Mutating a nanobody against ribosomal protein bS18

The target is bS18, a protein of the small ribosomal subunit, from Actinomycetes. Its site spans helices and loops, where charged side chains border a hydrophobic patch.

Target sequence: MPSERRTRDRKPPRRFANPLGEADHVDYKDVDLLRRFLSEKGKIRSRRVTRITARQQRLVAAAVKNAREMALLPYPGPHSGR

Starting nanobody: EVQLVESGGGLVQPGGSLRLSCAASGRTSSIQVMAWFRQAPGQEREFVAGINWDSGTTLYADSVRGRFTNSRDNSKNTLYLQMNSLRAEDTAVYYCAAQVYFYYGRGNIEYYFQYWGQGTLVTVSS

Structure prediction before any mutation:
């Protein structure tokens, strides 16, 4: 009987690996880490893709802004990241 | 080409102040960011402060925030680092660095800077 209710919404086989874990700060100088949160166009990816918390997303956004000001990451555009 | 020359290093007591200068010459119109790094004996070189040359926006390492002030004089193409409330752990060789093109590689933040000065020694000791 209960088998008809499984698999309607796909769940990950295990928990999603939050790449930041329980981190409460994000270093704008860690450019390799920050690049993992950007699309090829240089935009910050949505939380569905990044699998981080809403709070961590705000920390990433702040770190990316600082990194862009230091010319460590590109601003969004047609050839950002490429 | 950009040439960077630091000056202002020396011996200072804990709690004291020191002002570093970095004069840039050559193709200075190409500079996008200038920064200070430091390296203590036996340690990796670390970022201290950076400034976007156009906007003047300055960012600091957490260890120096509130004590160090980065500033620039565009008419002299000179970067300054005012260091206040100095501590023993601030003892290091301080390097000026300039970024003139975007670095697409991987690695530590220092790889994003193409030009470097010779360094100036700051010793904080009683």
């Amino acid at each position: 009987m209960p088998s008809e209710r499984r698999t309607r919404d796909r769940k990950p086989p295990r928990r999603f690996a939050n790449p930041l874990g329980e981190a409460d700060h994000v270093d704008y100088k860690d450019v390799d880490l920050l690049r993992r949160f950007l699309s090829e166009k240089g935009k910050i990816r949505s939380r569905r893709v990044t699998r981080i918390t809403a709070r961590q997303q705000r920390l990433v956004a702040a770190a990316v802004k600082n990194a862009r000001e230091m010319a460590l990451l590109p601003y969004p555009g047609p050839h950002s990241g490429r | 080409e950009v040439q960077l020359v630091e000056s202002g290093g020396g011996l200072v007591q804990p709690g004291g102040s020191l002002r570093l200068s970095c004069a840039a010459s050559g193709r200075t119109s190409s500079i996008q960011v200038m920064a200070w790094f430091r390296q203590a004996p036996g340690q990796e070189r670390e970022f201290v402060a950076g400034i976007n040359w156009d906007s003047g926006t300055t960012l600091y390492a957490d260890s120096v925030r509130g004590r160090f002030t980065n500033s620039r004089d565009n008419s002299k193409n000179t970067l300054y680092l005012q260091m206040n409330s100095l501590r023993a752990e601030d003892t290091a060789v301080y390097y000026c660095a300039a970024q003139v093109y975007f670095y697409y590689g991987r690695g530590n933040i220092e790889y994003y800077f193409q030009y470097w000065g010779q360094g100036t020694l700051v010793t904080v000791s009683s």

Residues are numbered sequentially along each chain, not by an antibody scheme. All structures and binding changes here are computed, and none is measured. Mutations are always in the binder, and each variant is built on the running best, initially the starting nanobody.

The first variant is Q32S+I51F+G105D. Binder Q32 and I51 graze target A71 and M70, respectively, and the G105 backbone hydrogen-bonds to target R35. With these installed, the binder is predicted to be far inferior. It has no reliable pose, so contacts cannot explain the loss.

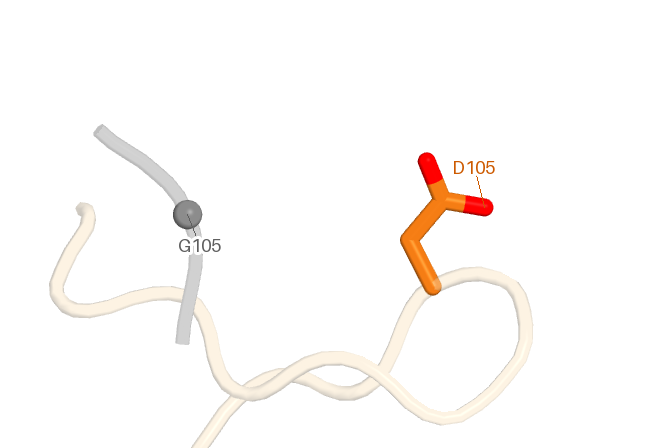
G105D overlaid on the earlier pose, with no target residue near enough to draw; close-ups show old side chains gray, new ones orange and target residues blue. In every panel, a dashed line is a polar contact in that particular model; some don't hold up in repeat predictions, and the text doesn't count them.

In N52D+L59R+Y104N, binder N52 starts out hydrogen-bonded to the target's E69 backbone, L59 rests on target Y28, N66 and M70, and Y104 brushes target R35. Carrying these, the binder is expected to bind far worse than the running best. Its placement is uncertain. An acid beside E69 and a charge against M70 are plausible liabilities.

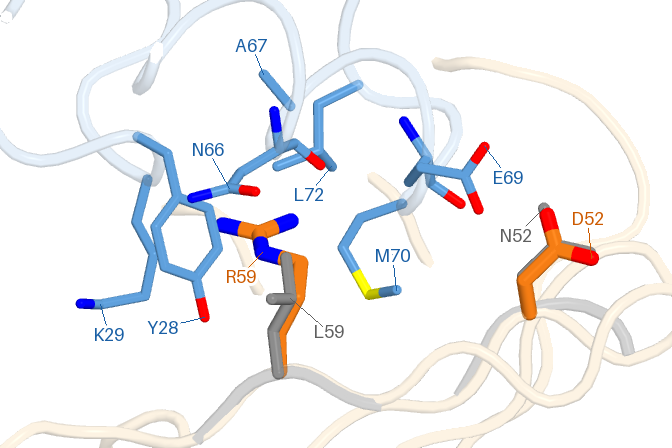
L59R and N52D overlaid on the earlier pose, near target Y28, N66, E69 and M70.

Q99I replaces a CDR3 glutamine that hydrogen-bonds to the backbone of target A71. The modelled hold on the target tightens. Isoleucine packs against A71, suggesting that nonpolar contact is worth more here than the hydrogen bond. Q99I is carried forward.

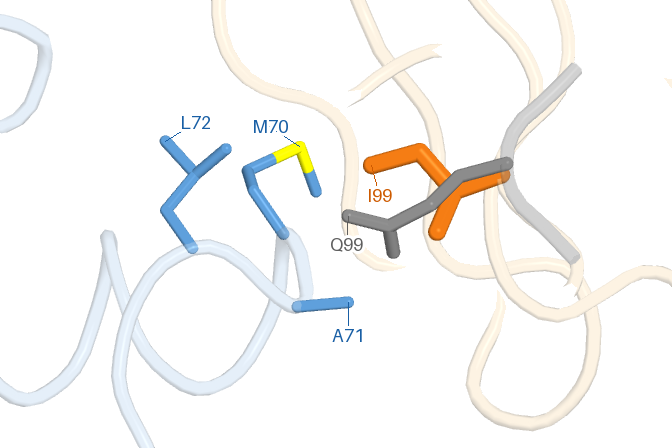
Q99I beside target M70, A71 and L72.

Next comes V33A+D54N+Y112R. Binder V33 lies on target M70, D54 has no stable contact, and Y112 packs on target V31 and L72 while hydrogen-bonding to R35. The result is a predicted inferior binder. A33 and R112 keep the packing partners, and R112 forms a salt bridge with target D32, but it trades the R35 hydrogen bond for a like-charge encounter. That may outweigh the bridge, though the smaller alanine could also contribute.

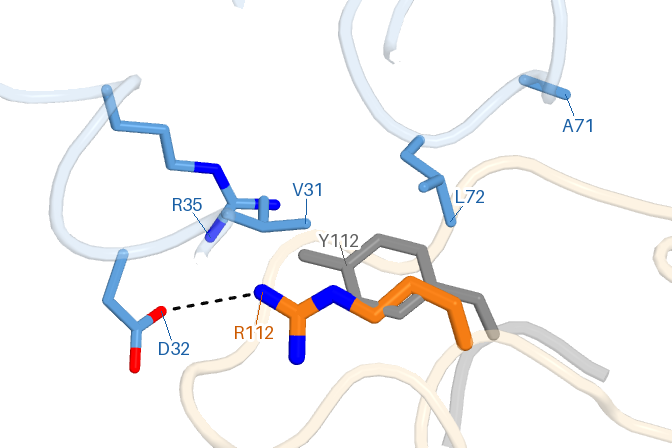
Y112R among target V31, D32, R35 and L72.

Y103V+G105K+R106L alters the CDR3 stretch where Y103 skims target R35, the G105 backbone bonds to it, and R106 leans on target D32 near R35's positive charge. This binder is computed to bind about like the running best, which stays. K105 and L106 only graze D32, binder Y112 loses its R35 bond, and F102 leaves target A71. Binder Y104 gains a hydrogen bond to D32 and packing on R35, perhaps offsetting the losses.

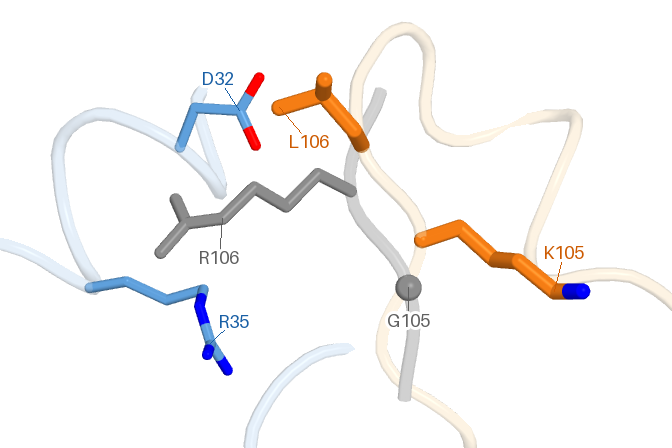
R106L and G105K near target D32 and R35.

In T58P+Y104D+R106S, binder T58 has no lasting contact, Y104 currently rests on target R82, and R106 on D32. The predicted hold loosens greatly. None of the new residues keeps a steady contact, and binder Y112 loses its bond to R35. Shorter CDR3 side chains may give up useful packing, or proline may distort CDR2.

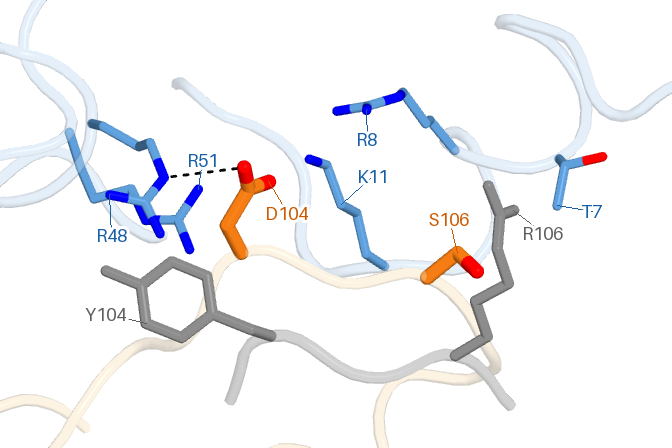
Y104D and R106S, with the old binder overlaid on the new pose, near target T7, R8, K11, R48 and R51.

F102Y+Y104R+G105A changes the phenylalanine covering target A71, L72, L73 and P74, the tyrosine on R82, and the glycine bonded to R35. With these installed, the binder is predicted to be superior. Y102 still covers L72 through P74 and adds a hydrogen bond to R35, while A105 preserves the backbone bond. R104 packs on R35 and R82 despite their like charge, and binder R106 no longer crowds R35. The new hydroxyl is an appealing explanation, but its effect is not isolated. All three mutations are kept.

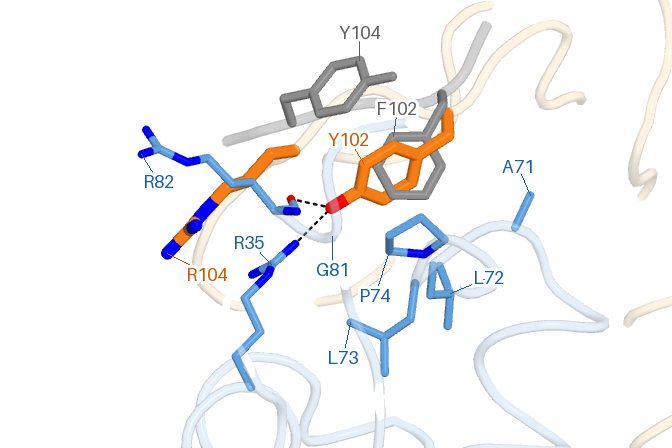
F102Y and Y104R with target R35, L72, L73, P74 and R82.

G107S adds a side chain where the binder's backbone hydrogen-bonds to target D32. The variant is expected to bind far worse than the running best. The bond disappears, and serine only brushes target K29 and D32. Glycine probably permits a backbone shape that makes the bond possible.

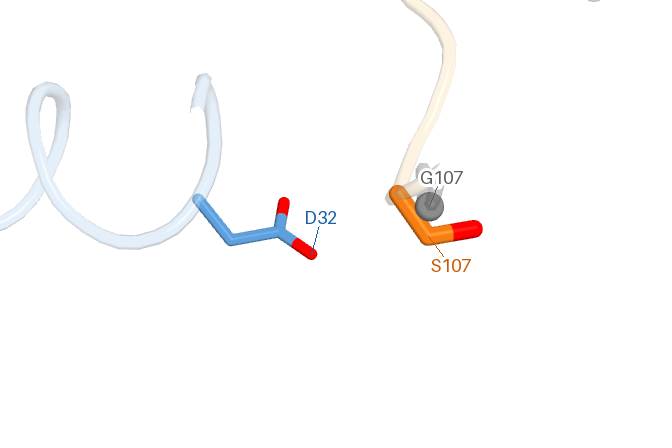
G107S beside target D32.

In D54R+T57F+Y103T, binder T57 hydrogen-bonds to target E69, while D54 and Y103 now have no consistent partner. The computed hold tightens. F57 packs on E69 and binder N52 gains a hydrogen bond to it, although S55 loses one. R54 and T103 make no steady contact, and R104 now lies near the charge of target R82. The ring's packing may help, as may removing an acid from the loop facing E69. The set joins the running best.

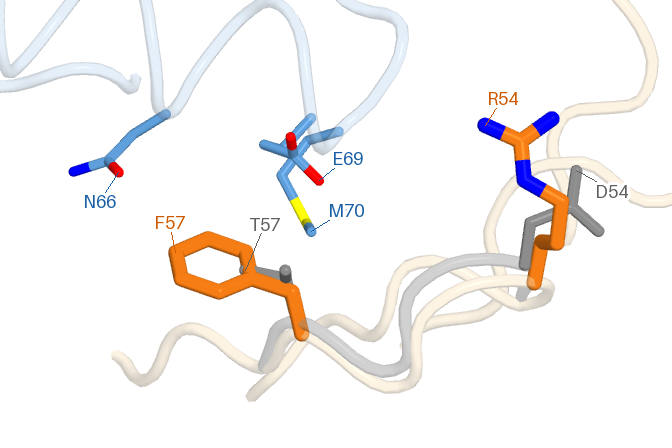
T57F and D54R near target N66, E69 and M70.

G50S+F57L+Y112D changes a glycine just reaching target M70, the ring on E69, and the tyrosine contacting V31, L72 and R35. The prediction is a far inferior binder, with no trustworthy pose. Aspartate is likely a poor substitute against V31 and L72, though the other mutations may share the blame.

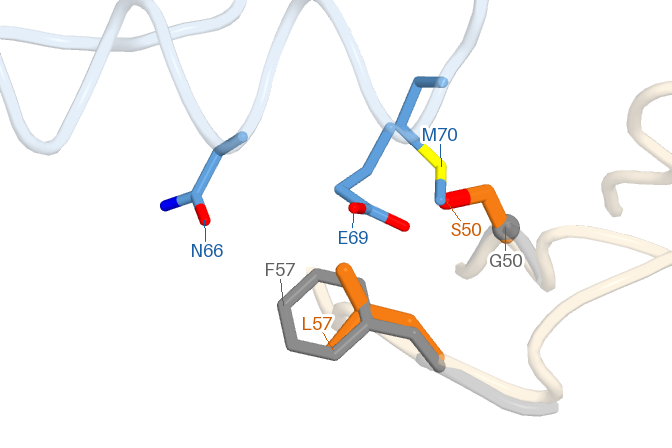
F57L and G50S overlaid on the earlier pose, near target N66, E69 and M70.

F57L+G107T+I109T alters the ring on target E69, the glycine bonded to D32, and an isoleucine packed on K29 and L72. Carrying these, the binder is predicted to bind far worse, and its pose is unresolved. Losing G107 could be enough, given the serine result.

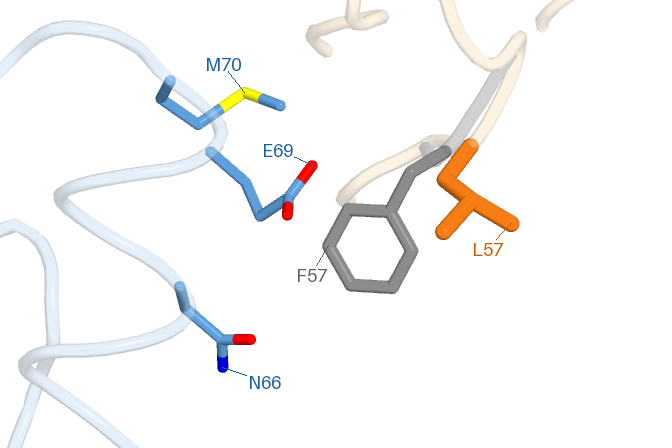
F57L overlaid on the earlier pose, near target N66, E69 and M70.

L59T+G107A+I109D replaces the leucine on target Y28, N66 and M70, again with the glycine at D32 and the isoleucine on K29 and L72. The modelled hold loosens sharply, leaving no dependable pose. Besides losing the glycine, this variant makes hydrophobic contacts polar, which probably adds to the cost.

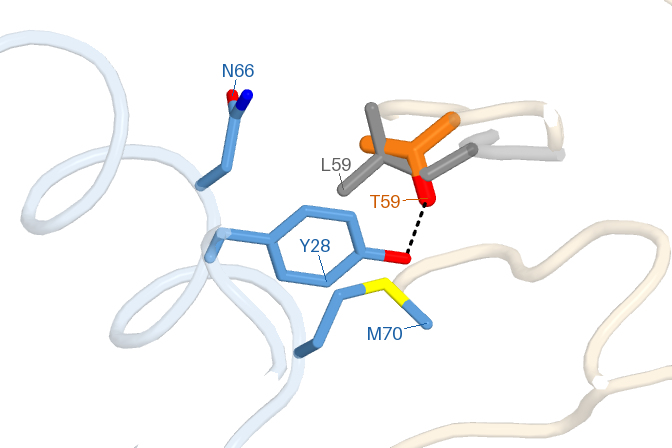
L59T beside target Y28, N66 and M70.

In Q32I+I99P+R104Y, binder Q32 grazes target A71, I99 packs on it, and R104 lies on R35 near R82. With these installed, the binder is expected to be far inferior. No convincing pose emerges. Proline may disturb the base of CDR3, but the cause is uncertain.

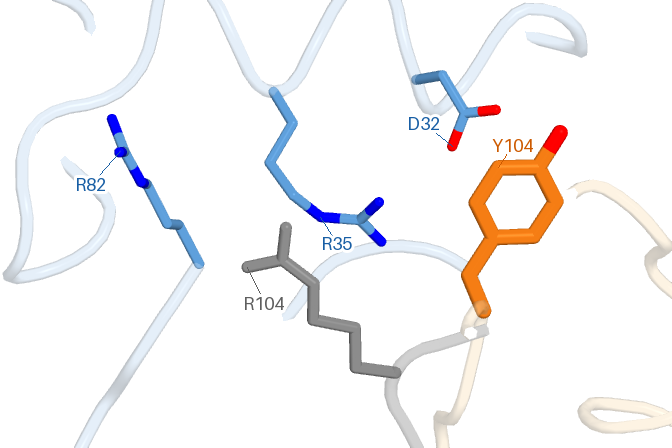
R104Y overlaid on the earlier pose, near target D32, R35 and R82.

L59F+Y102L+R104Y changes the leucine on target Y28, N66 and M70, the arginine on R35, and Y102, which covers L72 through P74 and by now hydrogen-bonds to both R35 and the R82 backbone. This binder is computed to bind worse than the running best. F59 additionally reaches E69, binder F47 gains M70, and Y104 packs on R35 without repulsion. L102 keeps the packing but loses the hydrogen bonds, which may explain the decline.

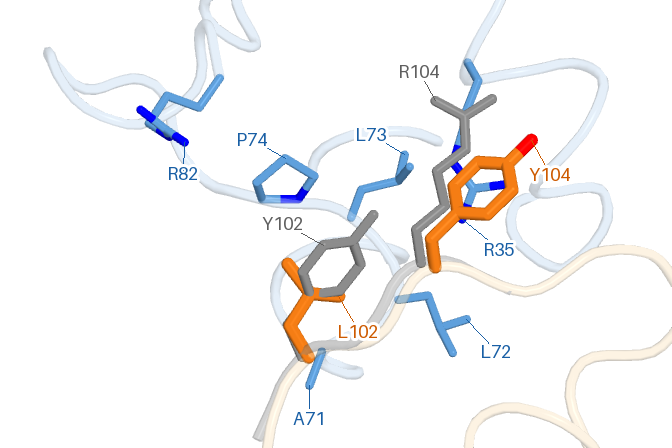
Y102L and R104Y with target R35, L72, L73, P74 and R82.

G107H puts a ring at the position whose backbone bonds to target D32. The predicted hold loosens. Histidine makes only glancing contact with D32, and the bond is gone. The smaller serine fares worse still, so backbone geometry seems a better explanation than bulk.

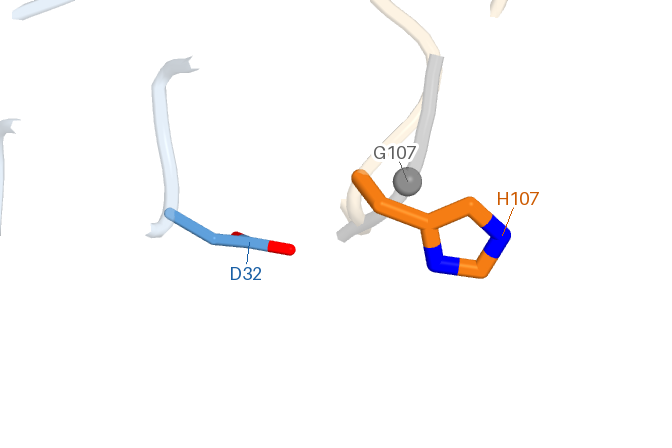
G107H beside target D32.

In I51Y+I99W+R104D, binder I51 skims target M70, I99 packs on A71, and R104 sits by R35 and R82. The binder is predicted to be far inferior and has no settled pose. Aspartate might be expected to suit those arginines, but any such benefit fails to rescue the variant, whose new rings may be too large.

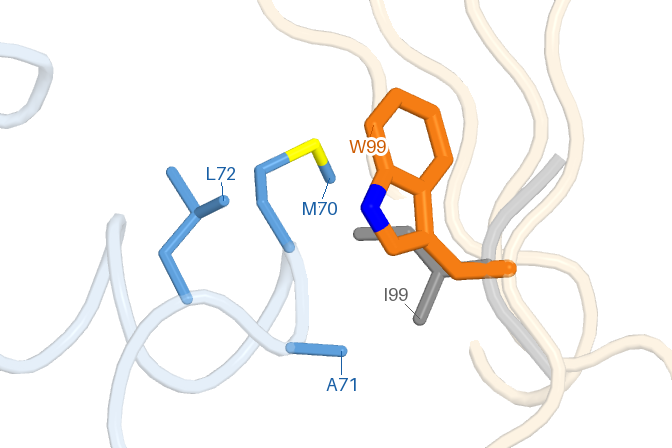
I99W overlaid on the earlier pose, near target M70, A71 and L72.

The best design overall carries D54R+T57F+Q99I+F102Y+Y103T+Y104R+G105A. It is predicted to bind far better than the start, with a confidently modelled interface.

Final sequence: EVQLVESGGGLVQPGGSLRLSCAASGRTSSIQVMAWFRQAPGQEREFVAGINWRSGFTLYADSVRGRFTNSRDNSKNTLYLQMNSLRAEDTAVYYCAAIVYYTRARGNIEYYFQYWGQGTLVTVSS

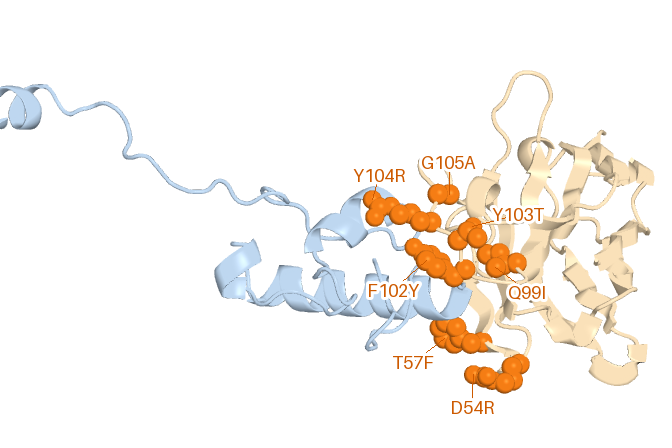
The final complex, with the target pale blue, the binder pale orange and side chains that differ from the start as orange spheres.

The predictions favor nonpolar cover over the target's M70 to P74 stretch, supplied by binder V33, L59, I99 and I109, with framework F47 on target K29. They favor tyrosines at binder 102 and 112, which pack on target L72 while hydrogen-bonding to R35, and glycine at 107 for its backbone bond to target D32. Binder A105 bonds to R35 through its backbone, R104 is tolerated beside it, and N52 and F57 meet target E69 with hydrogen bonds and an aromatic face.

Single mutations support only I99 and G107 directly, and the rest is inferred from combinations. The predictions argue against replacing G107, putting charges on the hydrophobic patch, or giving up either tyrosine's hydrogen bonds. Opposite charge alone is an unreliable guide here, since every variant that adds an aspartate ranks far lower.